The target is the tRNA threonylcarbamoyladenosine biosynthesis protein TsaE from unclassified Candidatus Dependentiae.

Target sequence: MIANKPIIYSLQELKNVVDSIHAQLQTCNVFTFTGPLGVGKTTLIRALLKKCGIEQSITSPTFTYVNIYKDNQGNTFHHFDLYRLNSLHDFVAAGFDEYLYLPNSWSFIEWPEIIMPILTHAVCHIVLDYDDSRRSLTMQIIK

Starting nanobody, numbered sequentially along the chain: QVQLQESGGGLVQPGGSLRLSCAASGTGAILLNLGWYRQAPGKERELVASIITNILPIYAESVEGRFTISRDNVKNTLYLQMNSLKPEDTAMYYCRDIRDDSWGQGTQVTVSS

The predicted pose of the binder on its target:
């Protein structure tokens, strides 16, 4: 497990953070986003999806658990919000575990805590918190 | 709502050790994302360490290598082992349930010669 030094940023500095995360798509297929409610996880994922070339309207999947986006090159991006998920069993029973490592696919997961035990490789854990009026972001990579 | 109660603070000389405990109550479920924060006089609260389940510990750069976060899911208790304490570690230490933004009342740690 590799821990990176925290990045401190404001909403005006979002591009640099997005670029740093996007660079990890070469080595990771699952990106988790943890942190308190309102810290900006969804905003960051929307910006990341736009960086990946997604032109579709991007909405929060809080009530659907997952929204799926495809670019024009055959890549698939899954945006999960697992806040309402009650168990790992329910995640597996819904077949969501099968999405995580499909070819040419990447997953961005809000509230990943309950499924953490099955996230064992090619994972970038992104931990957000407040830092005064700004945000802190830490990346930890599990190859 | 989760209720959090810190203990284990105190006065210690530089180089000493303390172990903080945070007892969680008010739910039957395992708390998923827990952290220790600290606030020195005149400063903002800052993250010291957090842990997601028992899997992903995160440490502030200033404490890495000296502090260890851990949890006991049976007792619903979060721990912070603090070794090689420095005067800069003097602060009120708070336990937090990060997902639900619940805070304990804090325990004072004072490191002075």
């Amino acid at each position: 497990m590799i821990a990176n030094k925290p990045i401190i940023y404001s909403l005006q500095e979002l591009k640099n953070v997005v670029d740093s995360i996007h660079a990890q798509l070469q080595t990771c297929n699952v990106f988790t986003f943890t942190g308190p409610l309102g810290v900006g996880k969804t905003t960051l994922i929307r910006a990341l999806l736009k960086k990946c070339g997604i032109e579709q309207s991007i909405t929060s999947p809080t009530f659907t658990y997952v929204n799926i986006y495809k670019d024009n090159q055959g890549n698939t991006f899954h945006h999960f919000d697992l806040y309402r998920l009650n168990s790992l069993h329910d995640f597996v029973a819904a077949g969501f575990d099968e999405y995580l490592y499909l070819p040419n696919s990447w997953s961005f997961i809000e509230w990943p805590e309950i499924i953490m035990p099955i996230l064992t490789h090619a994972v970038c854990h992104i931990v957000l918190d407040y830092d005064d009026s700004r945000r802190s972001l830490t990346m930890q990579i599990i190859k | 709502q989760v209720q959090l109660q810190e203990s284990g603070g105190g006065l210690v000389q530089p180089g000493g050790s303390l172990r903080l405990s945070c007892a969680a109550s008010g739910t039957g479920a395992i708390l998923l994302n827990l952290g220790w924060y600290r606030q020195a006089p005149g400063k903002e609260r800052e993250l010291v360490a957090s842990i997601i389940t028992n899997i992903l510990p995160i440490y502030a750069e200033s404490v890495e290598g000296r502090f260890t976060i851990s949890r006991d899911n049976v007792k619903n208790t979060l721990y912070l082992q603090m070794n090689s304490l420095k005067p800069e570690d003097t602060a009120m230490y708070y336990c937090r349930d990060i997902r639900d933004d619940s805070w304990g009342q804090g325990t004072q740690v004072t490191v002075s010669s």

All structures and effects on binding here come from computation, and none has been measured in an experiment.

## Design 1: Leu56

Leu56→Phe, when placed in the parent sequence (the best design so far), unfavorably shifts predicted binding. The CDR2 leucine packs against target Met1, Met116, His125 and Gln140, whereas the mutant cannot be placed confidently on the target. A rigid aromatic ring may fit this patch poorly.

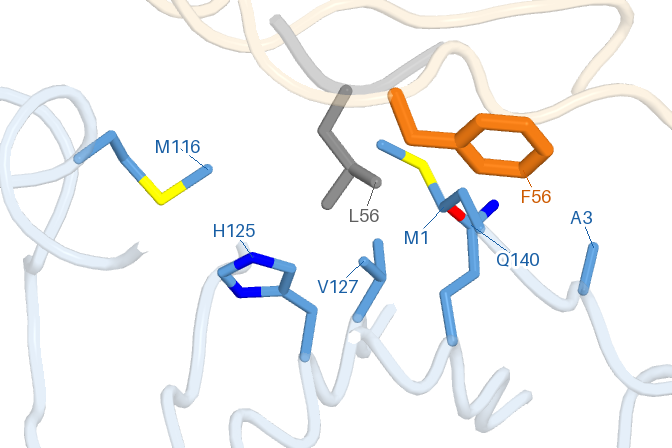
Leu56→Phe overlaid on the parent pose, with the old side chain gray, the new one orange, and target residues including Met116, His125 and Gln140 blue. Dashes in these pictures mark polar contacts in a single prediction; the text counts only contacts that most of the models share.

## Design 2: Arg96

Predicted binding after Arg96→Met is worse than that of the parent sequence. In CDR3, the arginine rests on target Pro36 and forms a salt bridge with Asp129. Methionine is long but uncharged, so losing that bridge probably explains why no reliable pose emerges.

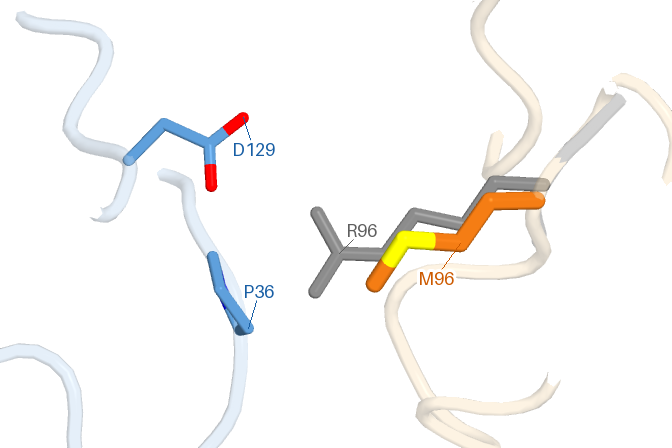
Arg96→Met overlaid on the parent pose, near target Pro36 and Asp129.

## Design 3: Ile58 and Ile98

Together, Ile58→Asn and Ile98→Leu weaken predicted binding. Ile58 in CDR2 packs on target Val127 and Gln140, and Ile98 in CDR3 on target Gly35 and Pro36. One mutation adds polarity and the other moves a branch; with the pose uncertain, either could be responsible.

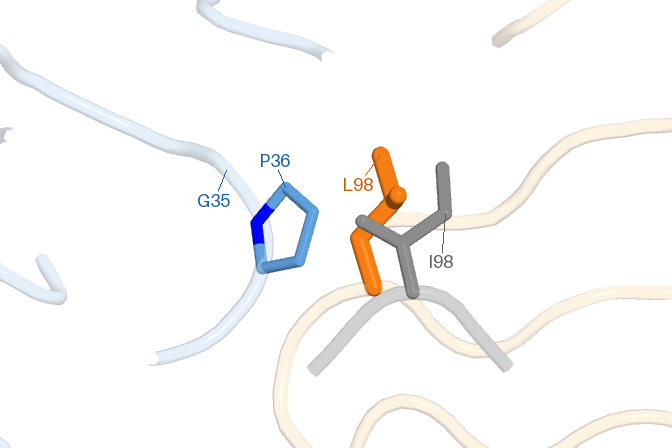
Ile98→Leu beside target Gly35 and Pro36.

## Design 4: Thr53, Leu56, Ile58 and Arg99

In the computational screen, Thr53→Ser, Leu56→Ile, Ile58→Val and Arg99→Asn are jointly predicted to weaken binding. The CDR2 changes trim or reshape side chains, including Thr53, which only grazes target Glu113. Arg99 in CDR3 packs on target Tyr83 and Trp111 and hydrogen-bonds to the Tyr83 backbone, a long reach for asparagine. No dependable pose results, and the effects cannot be separated.

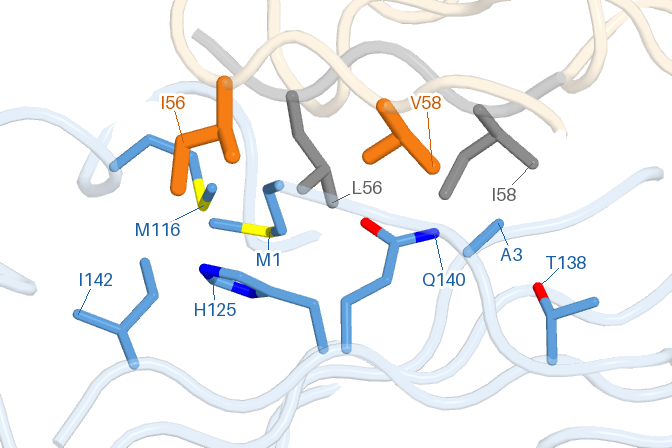
Leu56→Ile and Ile58→Val near target Met116, His125 and Gln140.

## Design 5: Leu32

Introducing Leu32→Pro into the parent sequence shifts predicted binding unfavorably. This CDR1 leucine lies against target Glu113. Proline has less reach and constrains the backbone, either of which might explain the mutant's uncertain placement.

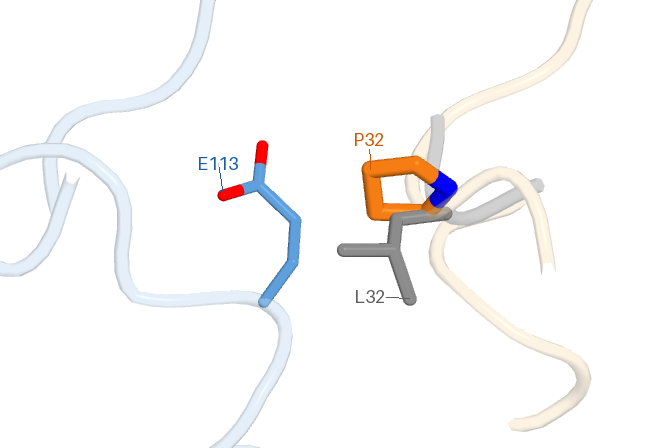
Leu32→Pro beside target Glu113.

## Design 6: Arg96

Modelled binding after Arg96→Tyr is worse than that of the parent sequence, with no well-defined pose. Tyrosine can donate a hydrogen bond but, like methionine, lacks the positive charge that pairs with target Asp129.

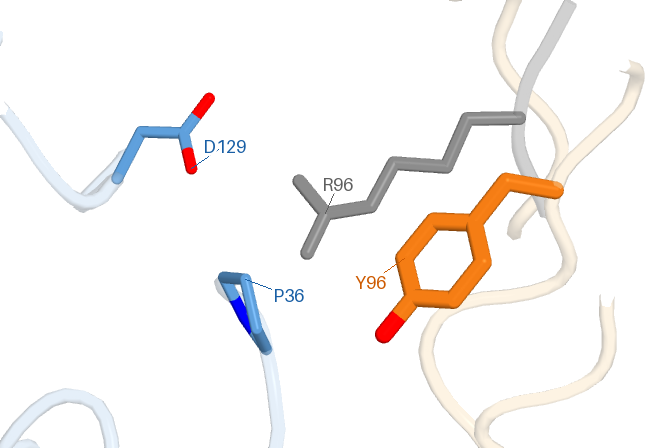
Arg96→Tyr near target Pro36 and Asp129.

## Design 7: Leu32 and Leu56

The combined effect of Leu32→Asp and Leu56→Gly is to weaken predicted binding. Aspartate could repel target Glu113, and glycine has no side chain to cover target Met116 and His125. The complex is too uncertain to show which matters more.

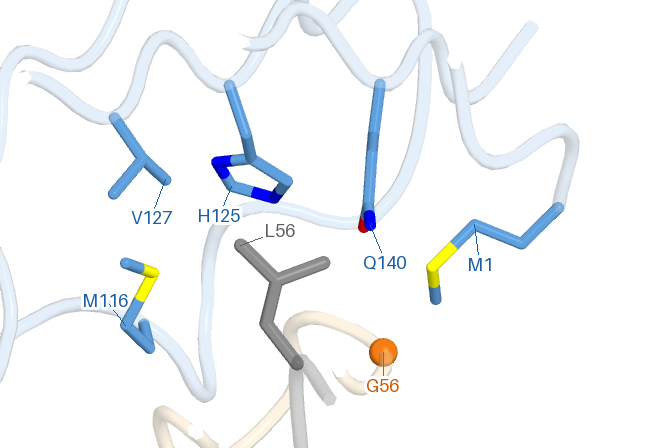
Leu56→Gly near target Met116, His125 and Gln140.

## Design 8: Asn33, Leu56, Ile58 and Arg96

The combination of Asn33→Lys, Leu56→Ala, Ile58→Thr and Arg96→Ile is predicted to weaken binding. Asn33 in CDR1 hydrogen-bonds to target Glu113, which lysine might also engage. However, the design shrinks two hydrophobic CDR2 side chains and removes the charge facing target Asp129. It finds no trustworthy pose, and no single mutation can be blamed.

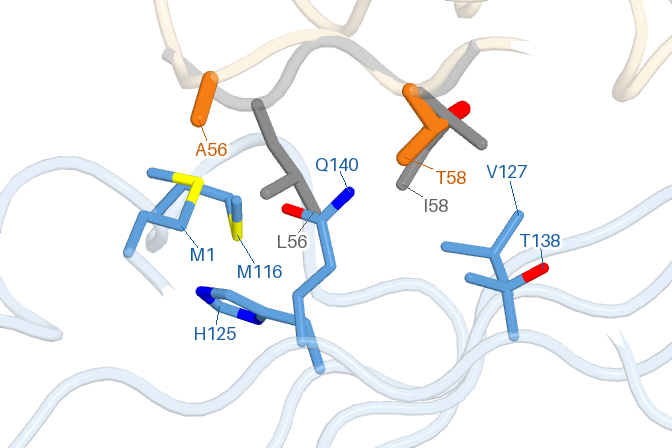
Leu56→Ala and Ile58→Thr overlaid on the parent pose, near target Met116, Val127 and Gln140.

## Design 9: Arg99

Arg99→Gly, when placed in the parent sequence, unfavorably shifts computed binding and leaves the pose unresolved. Glycine removes the side chain that reaches target Tyr83 and Trp111, suggesting that arginine helps anchor CDR3.

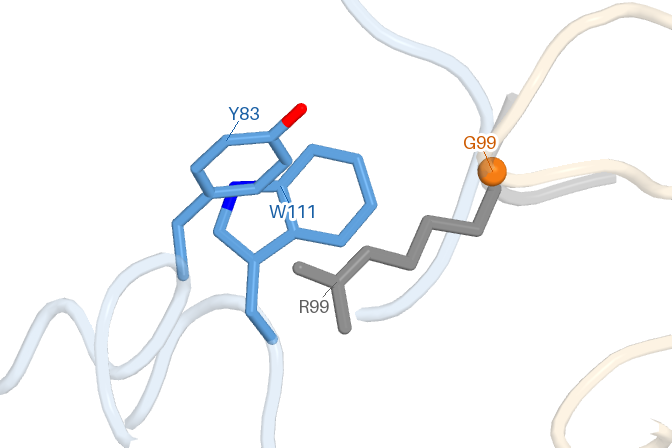
Arg99→Gly overlaid on the parent pose, near target Tyr83 and Trp111.

## Design 10: Pro57

Predicted binding after Pro57→Ile is better than that of the parent sequence, and this design becomes the parent. The proline's backbone hydrogen bond to target Gln140 gives way to a glancing contact, and binder Ile58 also stops packing there. In exchange, binder Ile52 packs on target Val127, and binder Thr53 on target Glu113. Removing proline's constraint may let CDR2 settle more comfortably.

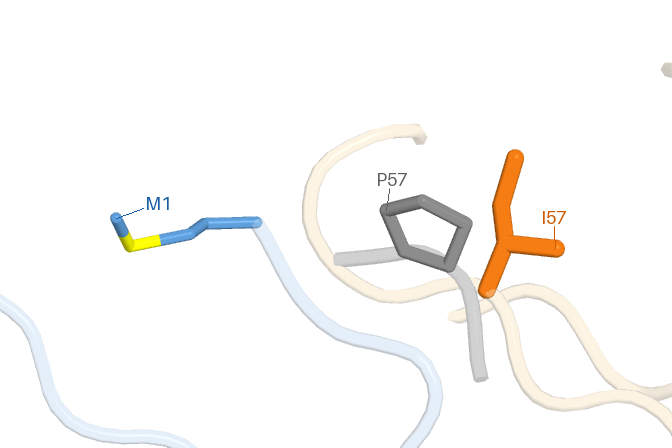
Pro57→Ile beside target Met1.

## Design 11: Arg96

Arg96→Phe greatly weakens predicted binding. The parent's arginine still contacts target Pro36 and Asp129, while the mutant has no convincing placement. As with the other uncharged replacements, the missing salt bridge is the likely cause.

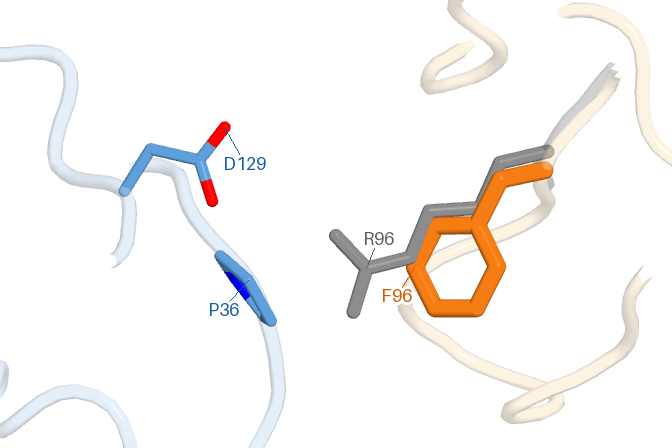
Arg96→Phe overlaid on the parent pose, near target Pro36 and Asp129.

## Design 12: Asn33, Thr53, Asp100 and Asp101

In the screen, Asn33→Ala, Thr53→Gly, Asp100→Glu and Asp101→Asn are together predicted to strengthen binding, and all are carried forward. Ala33 and Gly53 only brush target Glu113, giving up a hydrogen bond and packing, respectively. In CDR3, Glu100 gains a hydrogen bond to target Tyr83, and Asn101 newly packs on target Pro36.

Binder Arg99 trades its hydrogen bond to target Tyr83 for a salt bridge with Glu113 and a backbone hydrogen bond with Leu37. Binder Ile58 loses target Val127 and Thr138. The smaller residues may open Glu113 to the arginine, though no mutation is tested alone.

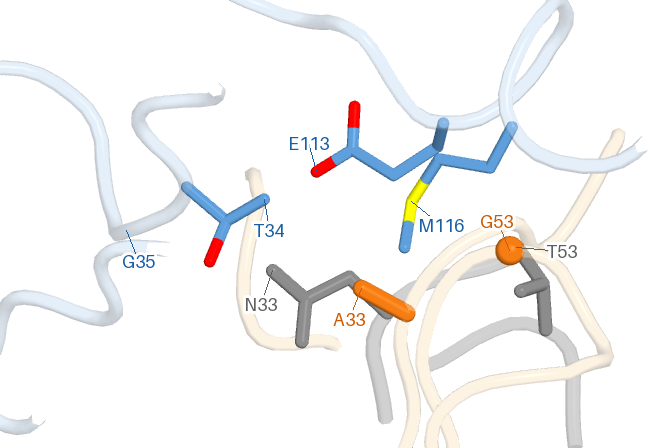
Thr53→Gly and Asn33→Ala near target Thr34, Glu113 and Met116.

## Design 13: Leu32 and Tyr59

Placing Leu32→Phe and Tyr59→Phe in the parent sequence shifts predicted binding very unfavorably. Phe32 touches target Ile114 as well as Glu113. In CDR2, Phe59 packs on target Met1 but lacks the tyrosine's backbone hydrogen bonds to Met1 and Ala3. Binder Arg99 and Asn101 also lose packing on target Glu113 and Pro36, respectively. Removing a hydroxyl cannot directly break backbone bonds, so the pair probably shifts the fit.

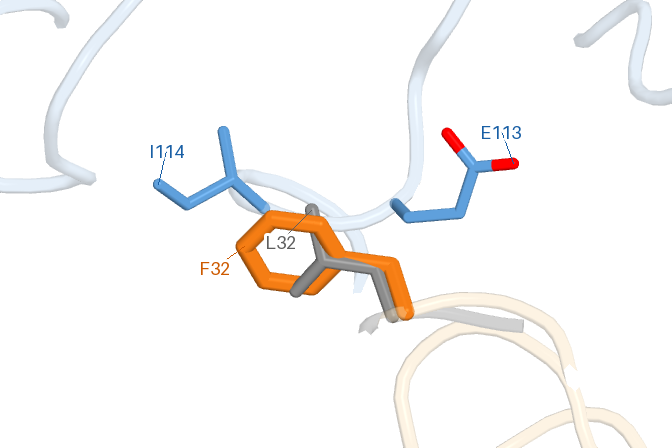
Leu32→Phe beside target Glu113 and Ile114.

## Design 14: Ile55 and Ile58

Modelled binding after Ile55→Val and Ile58→Leu is better than that of the parent sequence, and both are kept. Val55 in CDR2 retains target Met116 and adds Pro117. Leu58 extends its packing from target Ala3 to Met1 and Gln140, while binder Ile98 loses target Gly35. Both positions stay hydrophobic, so the shared gain likely comes from shape.

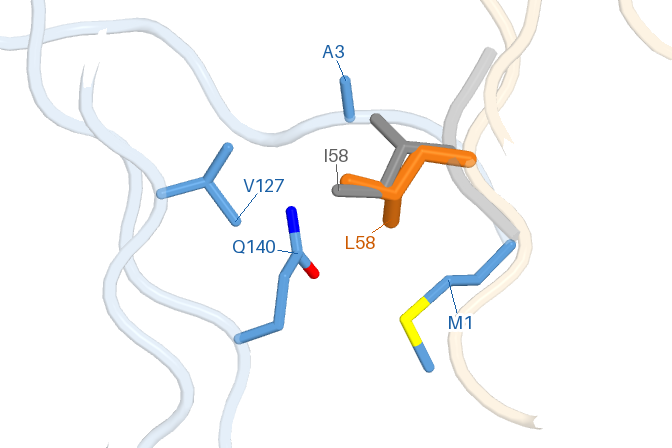
Ile58→Leu among target Met1, Ala3, Val127 and Gln140.

## Design 15: Leu58 and Arg99

Together, Leu58→Ser and Arg99→His sharply weaken predicted binding. Ser58 replaces the leucine's packing with a hydrogen bond to target Gln140, and binder Ile57 loses its backbone bond to target Met1. His99 keeps target Leu37 and Trp111 but offers Glu113 a hydrogen bond in place of a salt bridge. Either substitution could be costly, evidently outweighing new packing by binder Ile52 and Ile98 and relief of the like-charge approach of framework Glu44 to target Asp131 and Asp132.

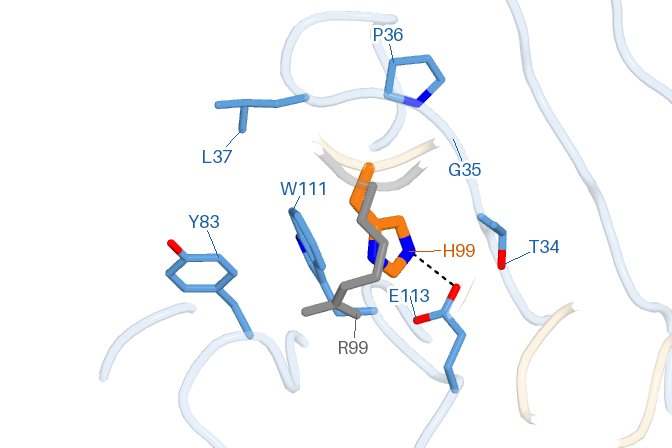
Arg99→His near target Leu37, Trp111 and Glu113.

## Design 16: Leu32 and Ala33

Leu32→Ile with Ala33→Leu is predicted to weaken binding substantially. Ile32 adds target Ile114, Leu33 packs on target Thr34 and Glu113, and framework Tyr37 gains a hydrogen bond to target Asp129. However, binder Ile57 and Tyr59 lose their backbone bonds to target Met1, and binder Leu58 its packing there. The reshaped CDR1 may pull CDR2 away from the target's N-terminus.

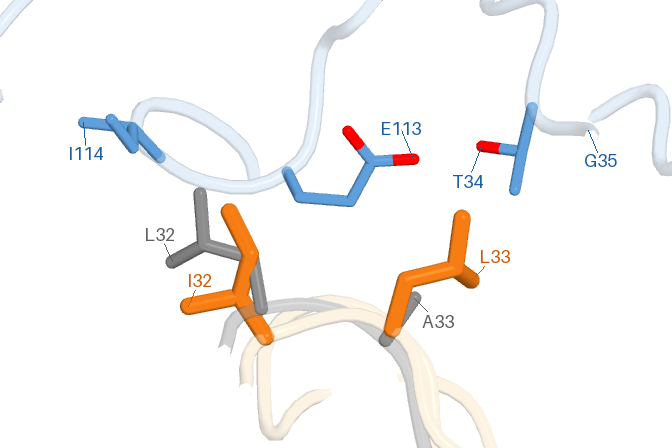
Leu32→Ile and Ala33→Leu near target Thr34, Glu113 and Ile114.

## What the target favors

Design 14 is the best overall, with a confidently modelled interface and far better predicted binding than the start. It carries Asn33→Ala, Thr53→Gly, Ile55→Val, Pro57→Ile, Ile58→Leu, Asp100→Glu and Asp101→Asn.

Final sequence: QVQLQESGGGLVQPGGSLRLSCAASGTGAILLALGWYRQAPGKERELVASIIGNVLILYAESVEGRFTISRDNVKNTLYLQMNSLKPEDTAMYYCRDIRENSWGQGTQVTVSS

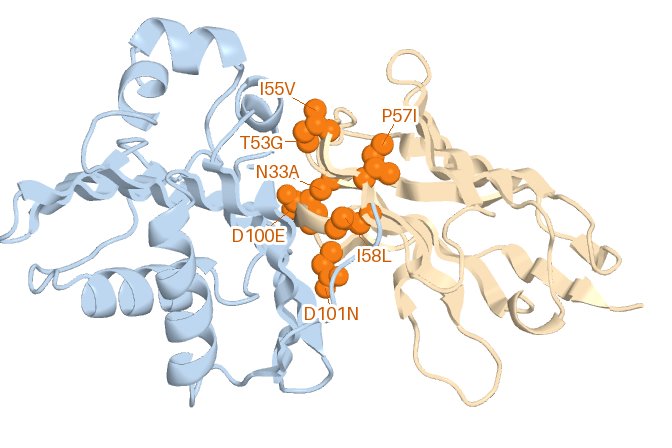
The final complex, with the target pale blue, the binder pale orange and side chains that differ from the start as orange spheres.

The predictions favor arginines at binder positions 96 and 99, paired with target Asp129 and Glu113, with Arg99 also resting on Trp111. In CDR2 they favor aliphatic side chains: Ile52, Val55, Leu56 and Leu58 cover a target surface that includes Met116, Pro117, His125, Val127 and Gln140. The backbones of binder Ile57 and Tyr59 hydrogen-bond to the target's N-terminal residues. Near target Glu113, the preferred binder keeps Leu32 and has small residues at 33 and 53, although those two are supported only as part of a group.

The predictions disfavor uncharged residues at binder position 96, glycine at 99, phenylalanine at 56 and proline at 32 or 57. Polar residues at 58 appear only in combinations that fare worse. Extra CDR1 contacts are also best avoided when they come at the expense of backbone bonds to target Met1.